The target is CEN88_357, a bacterial protein of the UPF0102 family. Its site comprises a helix, the following loop, and neighbouring strands and loops. The binder is an antibody Fv.

Target: MGDARKILGFRGEKRAVQFLVRKNYQILDQNLRLKFGEIDILAADGDDIVIVEVKTKTGDEMGNPLEQIDKKKRKKLLLLAREIYRLYPDRNIRIDAIGIEDNKIDHIKNAVGFE

Starting design: VH: QVQLVQSGAEVKKPGASVKVSCKASGYTFTPGYVHWVRQAPGQRLEWMGWIDLKSGSTRYSQKFQDRVTITRDTSTTTAYMELSSLRSEDTAVYYCALNYFNDDYELREIWGQGTMVTVSS VL: DIVMTQSPDSLAVSLGERATINCKSSQSLLQTFFDINVLAWYQQKPGQPPNLLIYWASERHSGVPDRFSGSGSGTDFTLTISSLQAEDVAVYYCHQAFSKQHTFGGGTKVEIK

A model of the two together, with the target as the first chain:
Amino acid sequence: MGDARKILGFRGEKRAVQFLVRKNYQILDQNLRLKFGEIDILAADGDDIVIVEVKTKTGDEMGNPLEQIDKKKRKKLLLLAREIYRLYPDRNIRIDAIGIEDNKIDHIKNAVGFE
Amino acid sequence: QVQLVQSGAEVKKPGASVKVSCKASGYTFTPGYVHWVRQAPGQRLEWMGWIDLKSGSTRYSQKFQDRVTITRDTSTTTAYMELSSLRSEDTAVYYCALNYFNDDYELREIWGQGTMVTVSS
Amino acid sequence: DIVMTQSPDSLAVSLGERATINCKSSQSLLQTFFDINVLAWYQQKPGQPPNLLIYWASERHSGVPDRFSGSGSGTDFTLTISSLQAEDVAVYYCHQAFSKQHTFGGGTKVEIK
Repeated sequence: MGDARKILGFRGEKRAVQFLVRKNYQILDQNLRLKFGEIDILAADGDDIVIVEVKTKTGDEMGNPLEQIDKKKRKKLLLLAREIYRLYPDRNIRIDAIGIEDNKIDHIKNAVGFE
Repeated sequence: QVQLVQSGAEVKKPGASVKVSCKASGYTFTPGYVHWVRQAPGQRLEWMGWIDLKSGSTRYSQKFQDRVTITRDTSTTTAYMELSSLRSEDTAVYYCALNYFNDDYELREIWGQGTMVTVSS
Repeated sequence: DIVMTQSPDSLAVSLGERATINCKSSQSLLQTFFDINVLAWYQQKPGQPPNLLIYWASERHSGVPDRFSGSGSGTDFTLTISSLQAEDVAVYYCHQAFSKQHTFGGGTKVEIK
């Protein structure tokens, strides 16, 4: 059971990376561990530095990736964005979500706002 | 631990070019920037530009953009700064600085030892 | 470019006494999204490269003694050494990375009185 979820997660992140590369994003890192948590994908979209949260859906899960990012996760992502900003102070920092569901990929830019 | 080791001192004539190297030993190729900063004798620090080691993207100071080229070699984890059309006022110590995340998840900034470039006729 | 003006140019302070260094920027350094002033302080001892002391105006870099503190916001910033030690003799520079054109202040030389 645990191994099957890990394999599904690895395949989902690989598909997200390939999707982003086809959109001309540059992949800076994957599974980047920082003090306040882990970033699934760190990428560059031109002058933007993008923190990408990847969510792999099973057949029973419904809704968009934004609705699956709870308040606690949003706070963690904003802490991670702050840490990334220290490395990239003269670039724009953005948090996106990619939802992967069977044969579909949904990409939501600015899925987490700075509020 | 990560260390930056720069190439040795150079003496150049006006109109020549200089290329300074900055090798990041012990660096595990995490996201990072190498900045180039110079300091003429008795003067303030002057930022010249940076290179993103992962993507190769660069940004240059407007003062130097027509004469400076910053590159990197990922296989050797080395950054380079080349300054062309040298003038006497380019006499300075040239530093590289690396910003990166270490094994304790802390953002660190480390500096090379500096490279003296003397431009004289 | 954002002009960084430091004062004083030099400062002589007795051991154990407080040293105060000022930095003024020609534009606000406040990044409103994160509520962060993108201002750093560097120490440079004779014959050595610069060493980062403070980032984001008030955050100590790892390993920096707690006698060093930074304060200020917007355009006015201060570096304070609460009890000057002999090893603190150096030139101190402020630096901004708020803009895409990074700039340094002119430096403040700190000496033992």

Binder residues are marked VH or VL and numbered sequentially along each chain; unmarked residues belong to the target. All structures and binding outcomes here are computed, not measured.

## Trial 1: Two tyrosines

Phenylalanine goes in place of both VH Tyr105, which rests against Arg33 and Leu34, and VL Tyr55, which hydrogen-bonds to Arg86. Where does predicted binding stand against the starting design, the current lead?

Prediction: Level. Both rings keep their contacts, and the lost hydrogen bond appears dispensable.

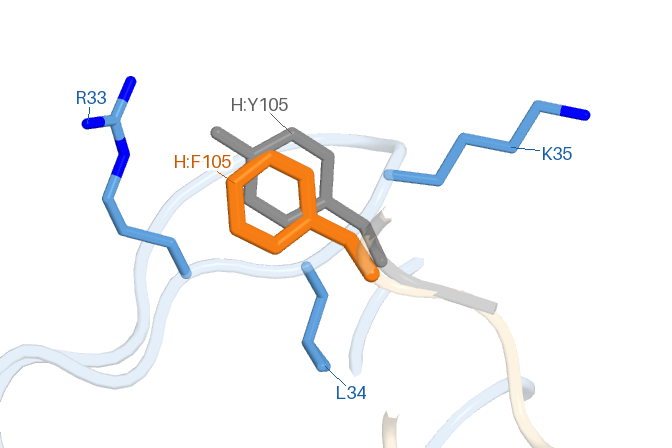
Phenylalanine (orange) in place of VH Tyr105 (gray), with target Arg33, Leu34 and Lys35 (blue). Only one of the repeated predictions is pictured each time, with dashes for its possible hydrogen bonds; only those that persist from model to model count as bonds in the text.

## Trial 2: VH 57, VL 34

Arginine goes in place of VH Ser57, which grazes Gln26, and threonine in place of VL Phe34, nestled among Ala81, Arg82, Tyr85, Ile93 and Phe114. Would modelled binding be worse or better?

Prediction: Far worse. The binder cannot be placed reliably, so contacts offer no explanation.

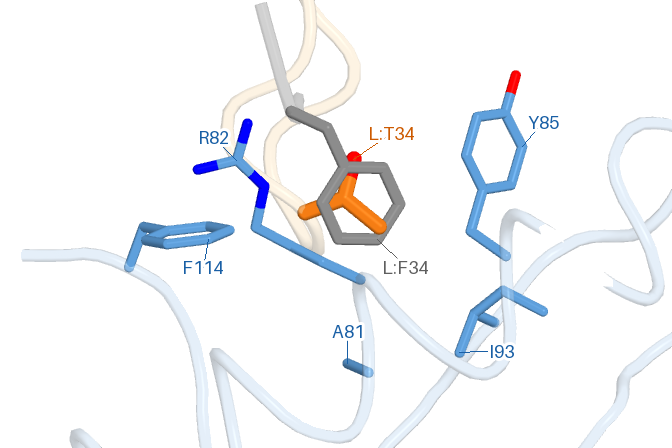
Threonine in place of VL Phe34, with Ala81, Tyr85 and Phe114.

## Trial 3: Two leucines

Leucine goes in place of both VH Phe101, which contacts Leu34, Glu83, Ile84 and Leu87, and VL Val38, which contacts Tyr85. Does the predicted interaction weaken?

Prediction: No, it is essentially unaffected. VH Leu101 only brushes the target, but VL Leu38 adds contact with Pro89, perhaps compensating.

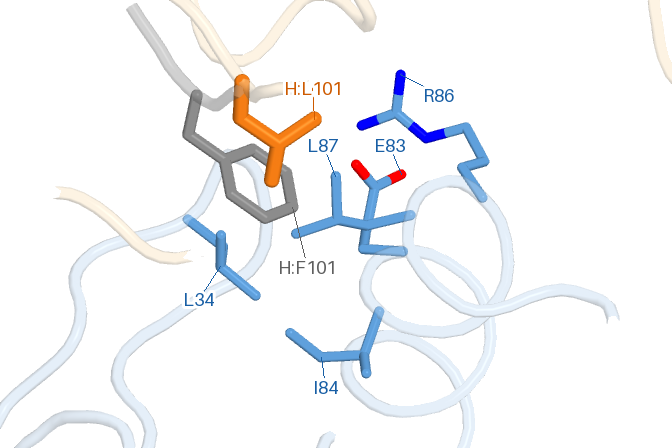
Leucine in place of VH Phe101, with Leu34, Ile84 and Leu87.

## Trial 4: Within CDR-L1

Valine goes in place of VL Phe34, and isoleucine in place of VL Val38; both originals lie against the helix at Tyr85. Where does predicted binding stand?

Prediction: Far behind the current lead. VL Val34 misses Ile93 and Phe114, while VL Ile38 leaves Tyr85. Losing the aromatic ring may matter, though either replacement could be responsible.

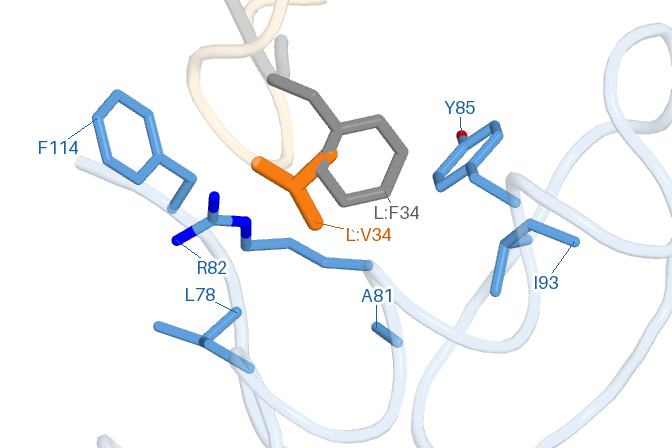
Valine in place of VL Phe34, with Tyr85, Ile93 and Phe114.

## Trial 5: Two positive charges

Leucine goes in place of VH Lys54, which hydrogen-bonds to Leu28's backbone, and tyrosine in place of VH Arg59, which forms salt bridges with Asp47 and Asp90. Would modelled binding be worse or better?

Prediction: Far worse. VH Leu54 touches Leu28 without the hydrogen bond, and VH Tyr59 finds no lasting partner. The acidic patch probably favors a positive charge.

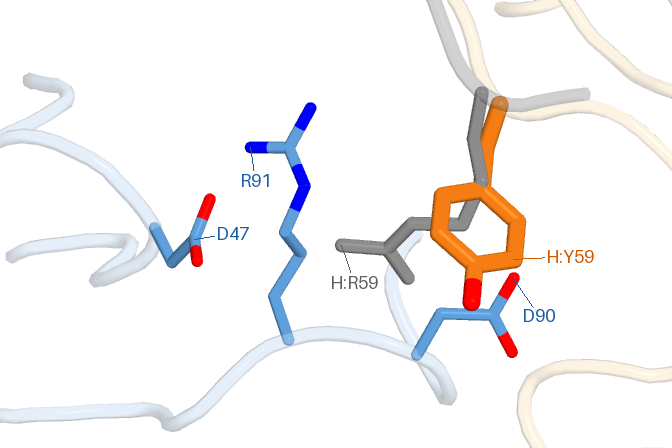
Tyrosine in place of VH Arg59, with Asp47, Asp90 and Arg91.

## Trial 6: Two aromatic positions

Alanine goes in place of VH Tyr105, beside Arg33 and Leu34, and tyrosine in place of VL Phe34, which spans the helix, Ile93 and Phe114. Does the predicted interaction weaken?

Prediction: No, it hardly changes. VH Ala105 retains Leu34. VL Tyr34 loses Ile93 and Phe114 but stays on the helix, with a backbone hydrogen bond to Arg82, suggesting that a ring against the helix matters more.

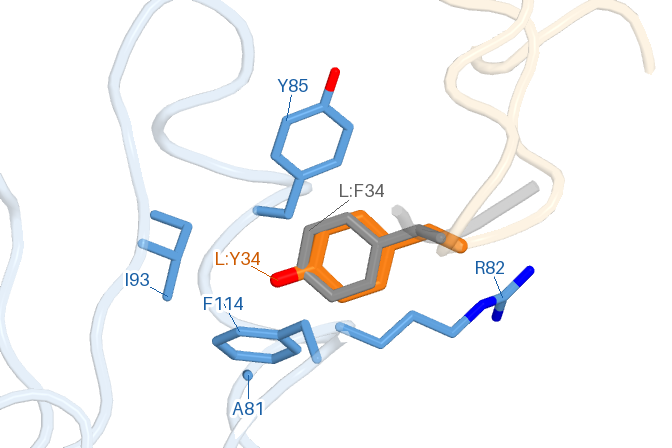
Tyrosine in place of VL Phe34, with Ala81, Arg82 and Tyr85.

## Trial 7: VL 36 and 102

Valine goes in place of VL Ile36, which contacts Arg82, and tyrosine in place of VL His102, which hydrogen-bonds to Asp90. Where does predicted binding stand?

Prediction: Ahead, and both replacements carry forward. VL Val36 meets Tyr85, while VL Tyr102 keeps the Asp90 bond and adds packing there. Either could improve the fit.

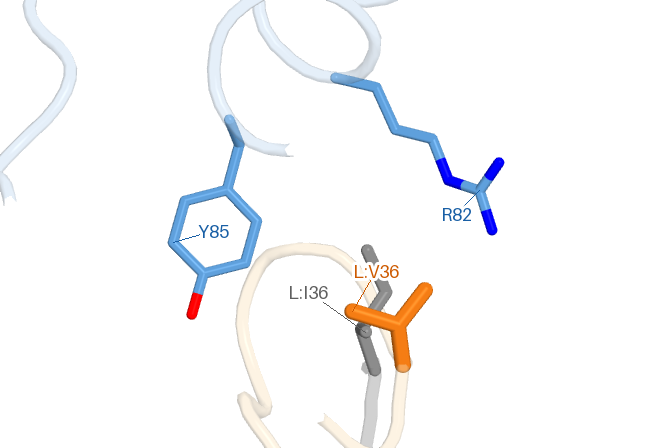
Valine in place of VL Ile36, with Arg82 and Tyr85.

## Trial 8: VH 32 and 52

Leucine goes in place of VH Gly32, which skims Leu87 and Tyr88, and tyrosine in place of VH Asp52, which skims Leu28, Tyr88 and Arg91. Would modelled binding be worse or better?

Prediction: Far worse. VH Tyr52 hydrogen-bonds to Leu28's backbone, but VH Leu32 holds no contact, and neighbours lose Leu42 and Arg91. Added bulk may displace them.

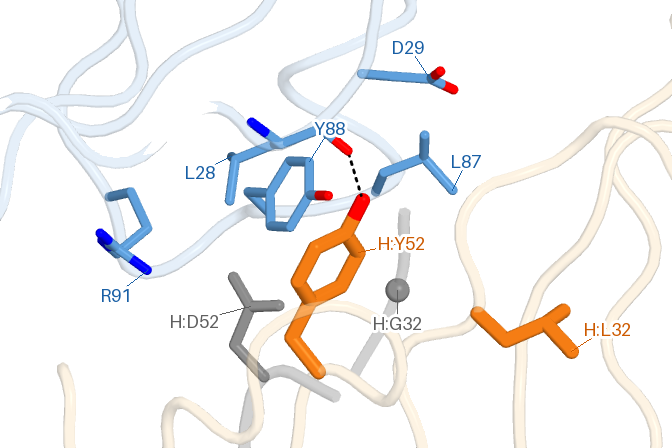
Tyrosine in place of VH Asp52 and leucine in place of VH Gly32, with Leu28 and Tyr88.

## Trial 9: VH 57, VL 59

Histidine goes in place of VH Ser57, now hydrogen-bonded to Gln26, and serine in place of VL Glu59, which lacks a regular target partner. Does the predicted interaction weaken?

Prediction: Yes, it weakens. VH His57 merely grazes Asp47 and Arg91. Losing the Gln26 bond may outweigh new CDR-H3 contacts with Lys35.

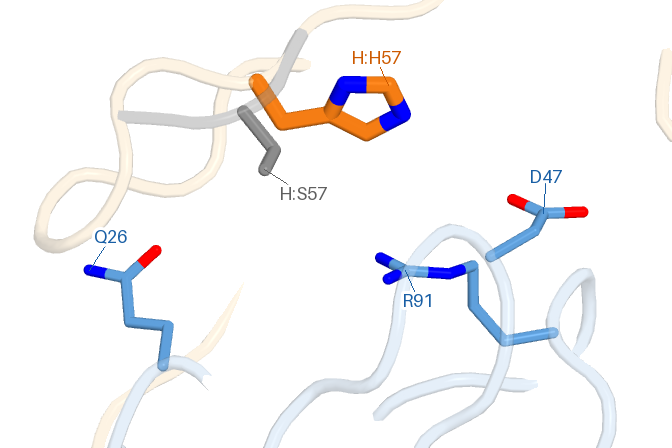
Histidine in place of VH Ser57, with Gln26, Asp47 and Arg91.

## Trial 10: VH 33 and 57

Isoleucine goes in place of VH Tyr33, which touches Tyr88 and hydrogen-bonds to Asp90 and Arg91, and asparagine in place of VH Ser57, Gln26's partner. Where does predicted binding stand?

Prediction: Ahead, and both replacements join the current lead. VH Ile33 lies against Leu87 and Tyr88, while VH Asn57 preserves the Gln26 bond. Hydrophobic packing may more than repay the lost hydrogen bonds, though neither replacement is tested alone.

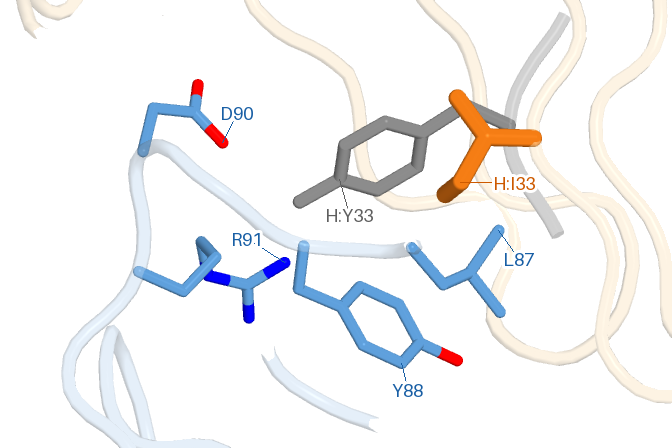
Isoleucine in place of VH Tyr33, with Leu87, Tyr88 and Asp90.

## Trial 11: Two small residues

Lysine goes in place of VH Ser55, against Gln26, and phenylalanine in place of VL Ala97, against Pro89. Would modelled binding be worse or better?

Prediction: Far worse. Both keep their partners, and VH Lys55 reaches Leu28, but backbone hydrogen bonds to Gln26 and Arg82 disappear. Crowding is a plausible cause.

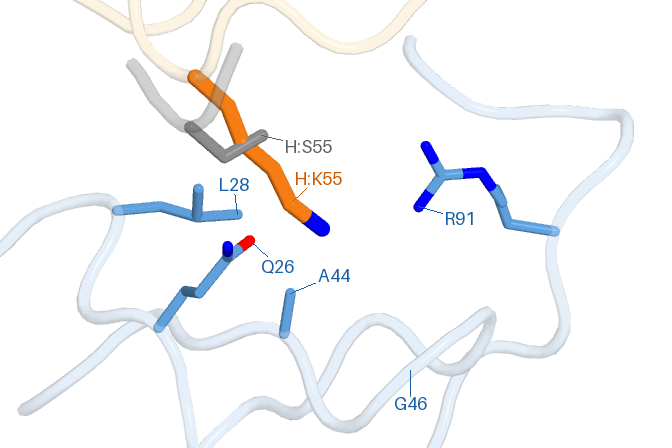
Lysine in place of VH Ser55, with Gln26 and Leu28.

## Trial 12: Two glycines

Glycine goes in place of both VH Pro31, seated on Asp29, Leu32 and Leu42, and VH Asp52, which brushes Leu28 and Tyr88. Does the predicted interaction weaken?

Prediction: Yes, it does. The glycines make little or no contact, and VH Lys54 shifts from Leu28 to Asp29. Lost packing and looser loops may both contribute.

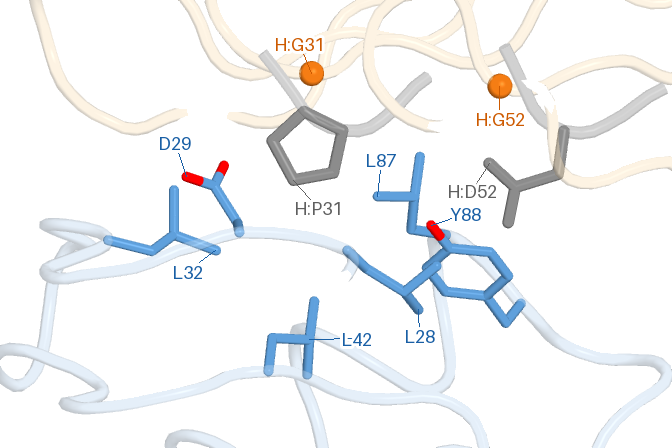
Glycine in place of VH Pro31 and VH Asp52, with Leu28, Asp29 and Leu42.

## Trial 13: VH 52, VL 32

Tryptophan goes in place of VH Asp52, lightly touching Leu28 and Tyr88, and tyrosine in place of VL Thr32, which has no consistent target contact. Where does predicted binding stand?

Prediction: Far behind the current lead. VL Tyr32 stays unengaged. VH Trp52 reaches Leu28, Leu42, Leu87 and Tyr88, but other VH residues lose packing on Leu42, Ile84 and Asp90, suggesting that it dislodges them.

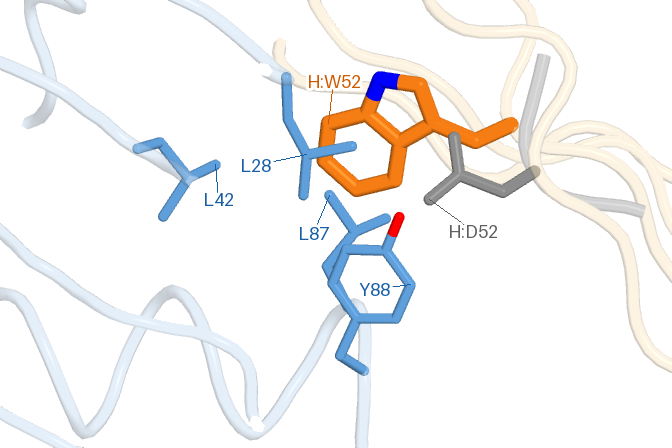
Tryptophan in place of VH Asp52, with Leu28, Leu42, Leu87 and Tyr88.

## Trial 14: VH 52, VL 98

Asparagine goes in place of VH Asp52, near Leu28 and Tyr88, and leucine in place of VL Phe98, which grazes Pro89. Would modelled binding be worse or better?

Prediction: Far worse. VH Asn52 hydrogen-bonds to Tyr88 and VL Leu98 remains peripheral, while VH Pro31 loses packing and VH Lys54 its Leu28 bond. Asparagine matches aspartate in size, so the charge may help organize these loops, although the VL replacement could also be responsible.

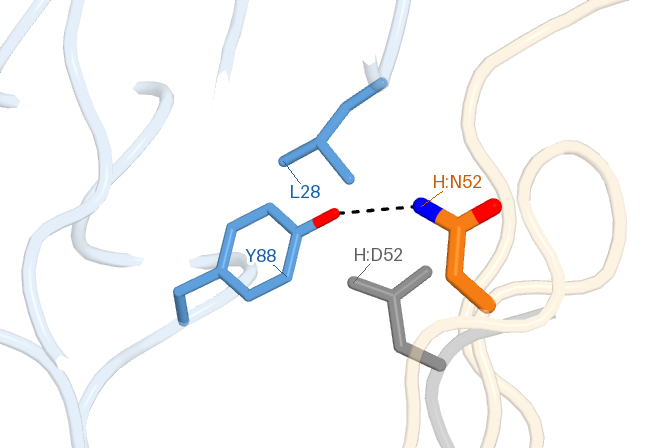
Asparagine in place of VH Asp52, with Leu28 and Tyr88.

## Trial 15: Around Arg86

Methionine goes in place of VH Leu107, which contacts Arg86 and Leu87, and leucine in place of VL Tyr55, hydrogen-bonded to Arg86. Does the predicted interaction weaken?

Prediction: No, it is about the same, and the current lead stays. VH Met107 keeps only its packing on Arg86, which VL Leu55 scarcely reaches. A new salt bridge from VL Glu59 to Arg86 may compensate.

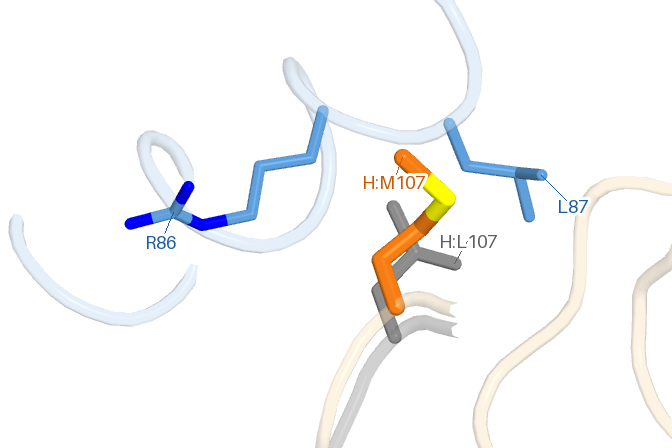
Methionine in place of VH Leu107, with Arg86 and Leu87.

## What the predictions favor

The best design, from trial 10, carries VH Ile33, VH Asn57, VL Val36 and VL Tyr102. It is predicted to bind far better than the start, with a confidently modelled interface.

Final design: VH: QVQLVQSGAEVKKPGASVKVSCKASGYTFTPGIVHWVRQAPGQRLEWMGWIDLKSGNTRYSQKFQDRVTITRDTSTTTAYMELSSLRSEDTAVYYCALNYFNDDYELREIWGQGTMVTVSS VL: DIVMTQSPDSLAVSLGERATINCKSSQSLLQTFFDVNVLAWYQQKPGQPPNLLIYWASERHSGVPDRFSGSGSGTDFTLTISSLQAEDVAVYYCHQAFSKQYTFGGGTKVEIK

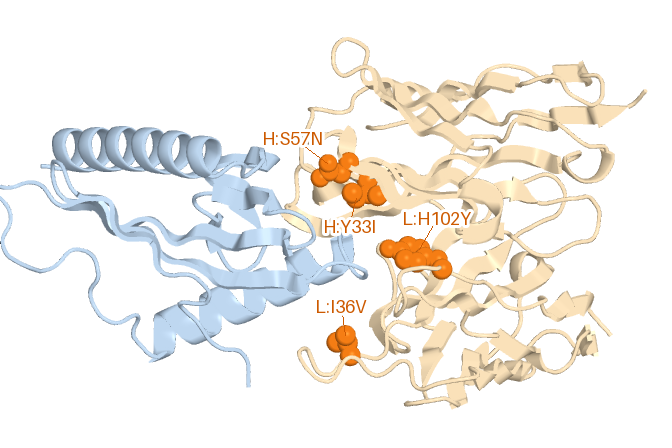
The final complex, with the target pale blue, the binder pale orange and the changed side chains as orange spheres.

Because replacements come in pairs, individual preferences are inferences. Along the helix, the predictions favor an aromatic ring at VL 34 and aliphatic side chains at VL 36 and VH 33. Around Asp47 and Asp90 they favor positively charged VH Arg59 and hydrogen-bonding VL Tyr102. On the strands they favor VH Pro31 for packing, VH Lys54 for Leu28's backbone, and a compact polar partner for Gln26 at VH 57.

VH 101, VH 105, VH 107 and VL 55 tolerate the nonpolar alternatives tried. The predictions argue against shrinking VL Phe34, removing the VH 54 and 59 charges together, enlarging VH Ser55 and VL Ala97 together, or replacing VH Asp52, however little it touches the target.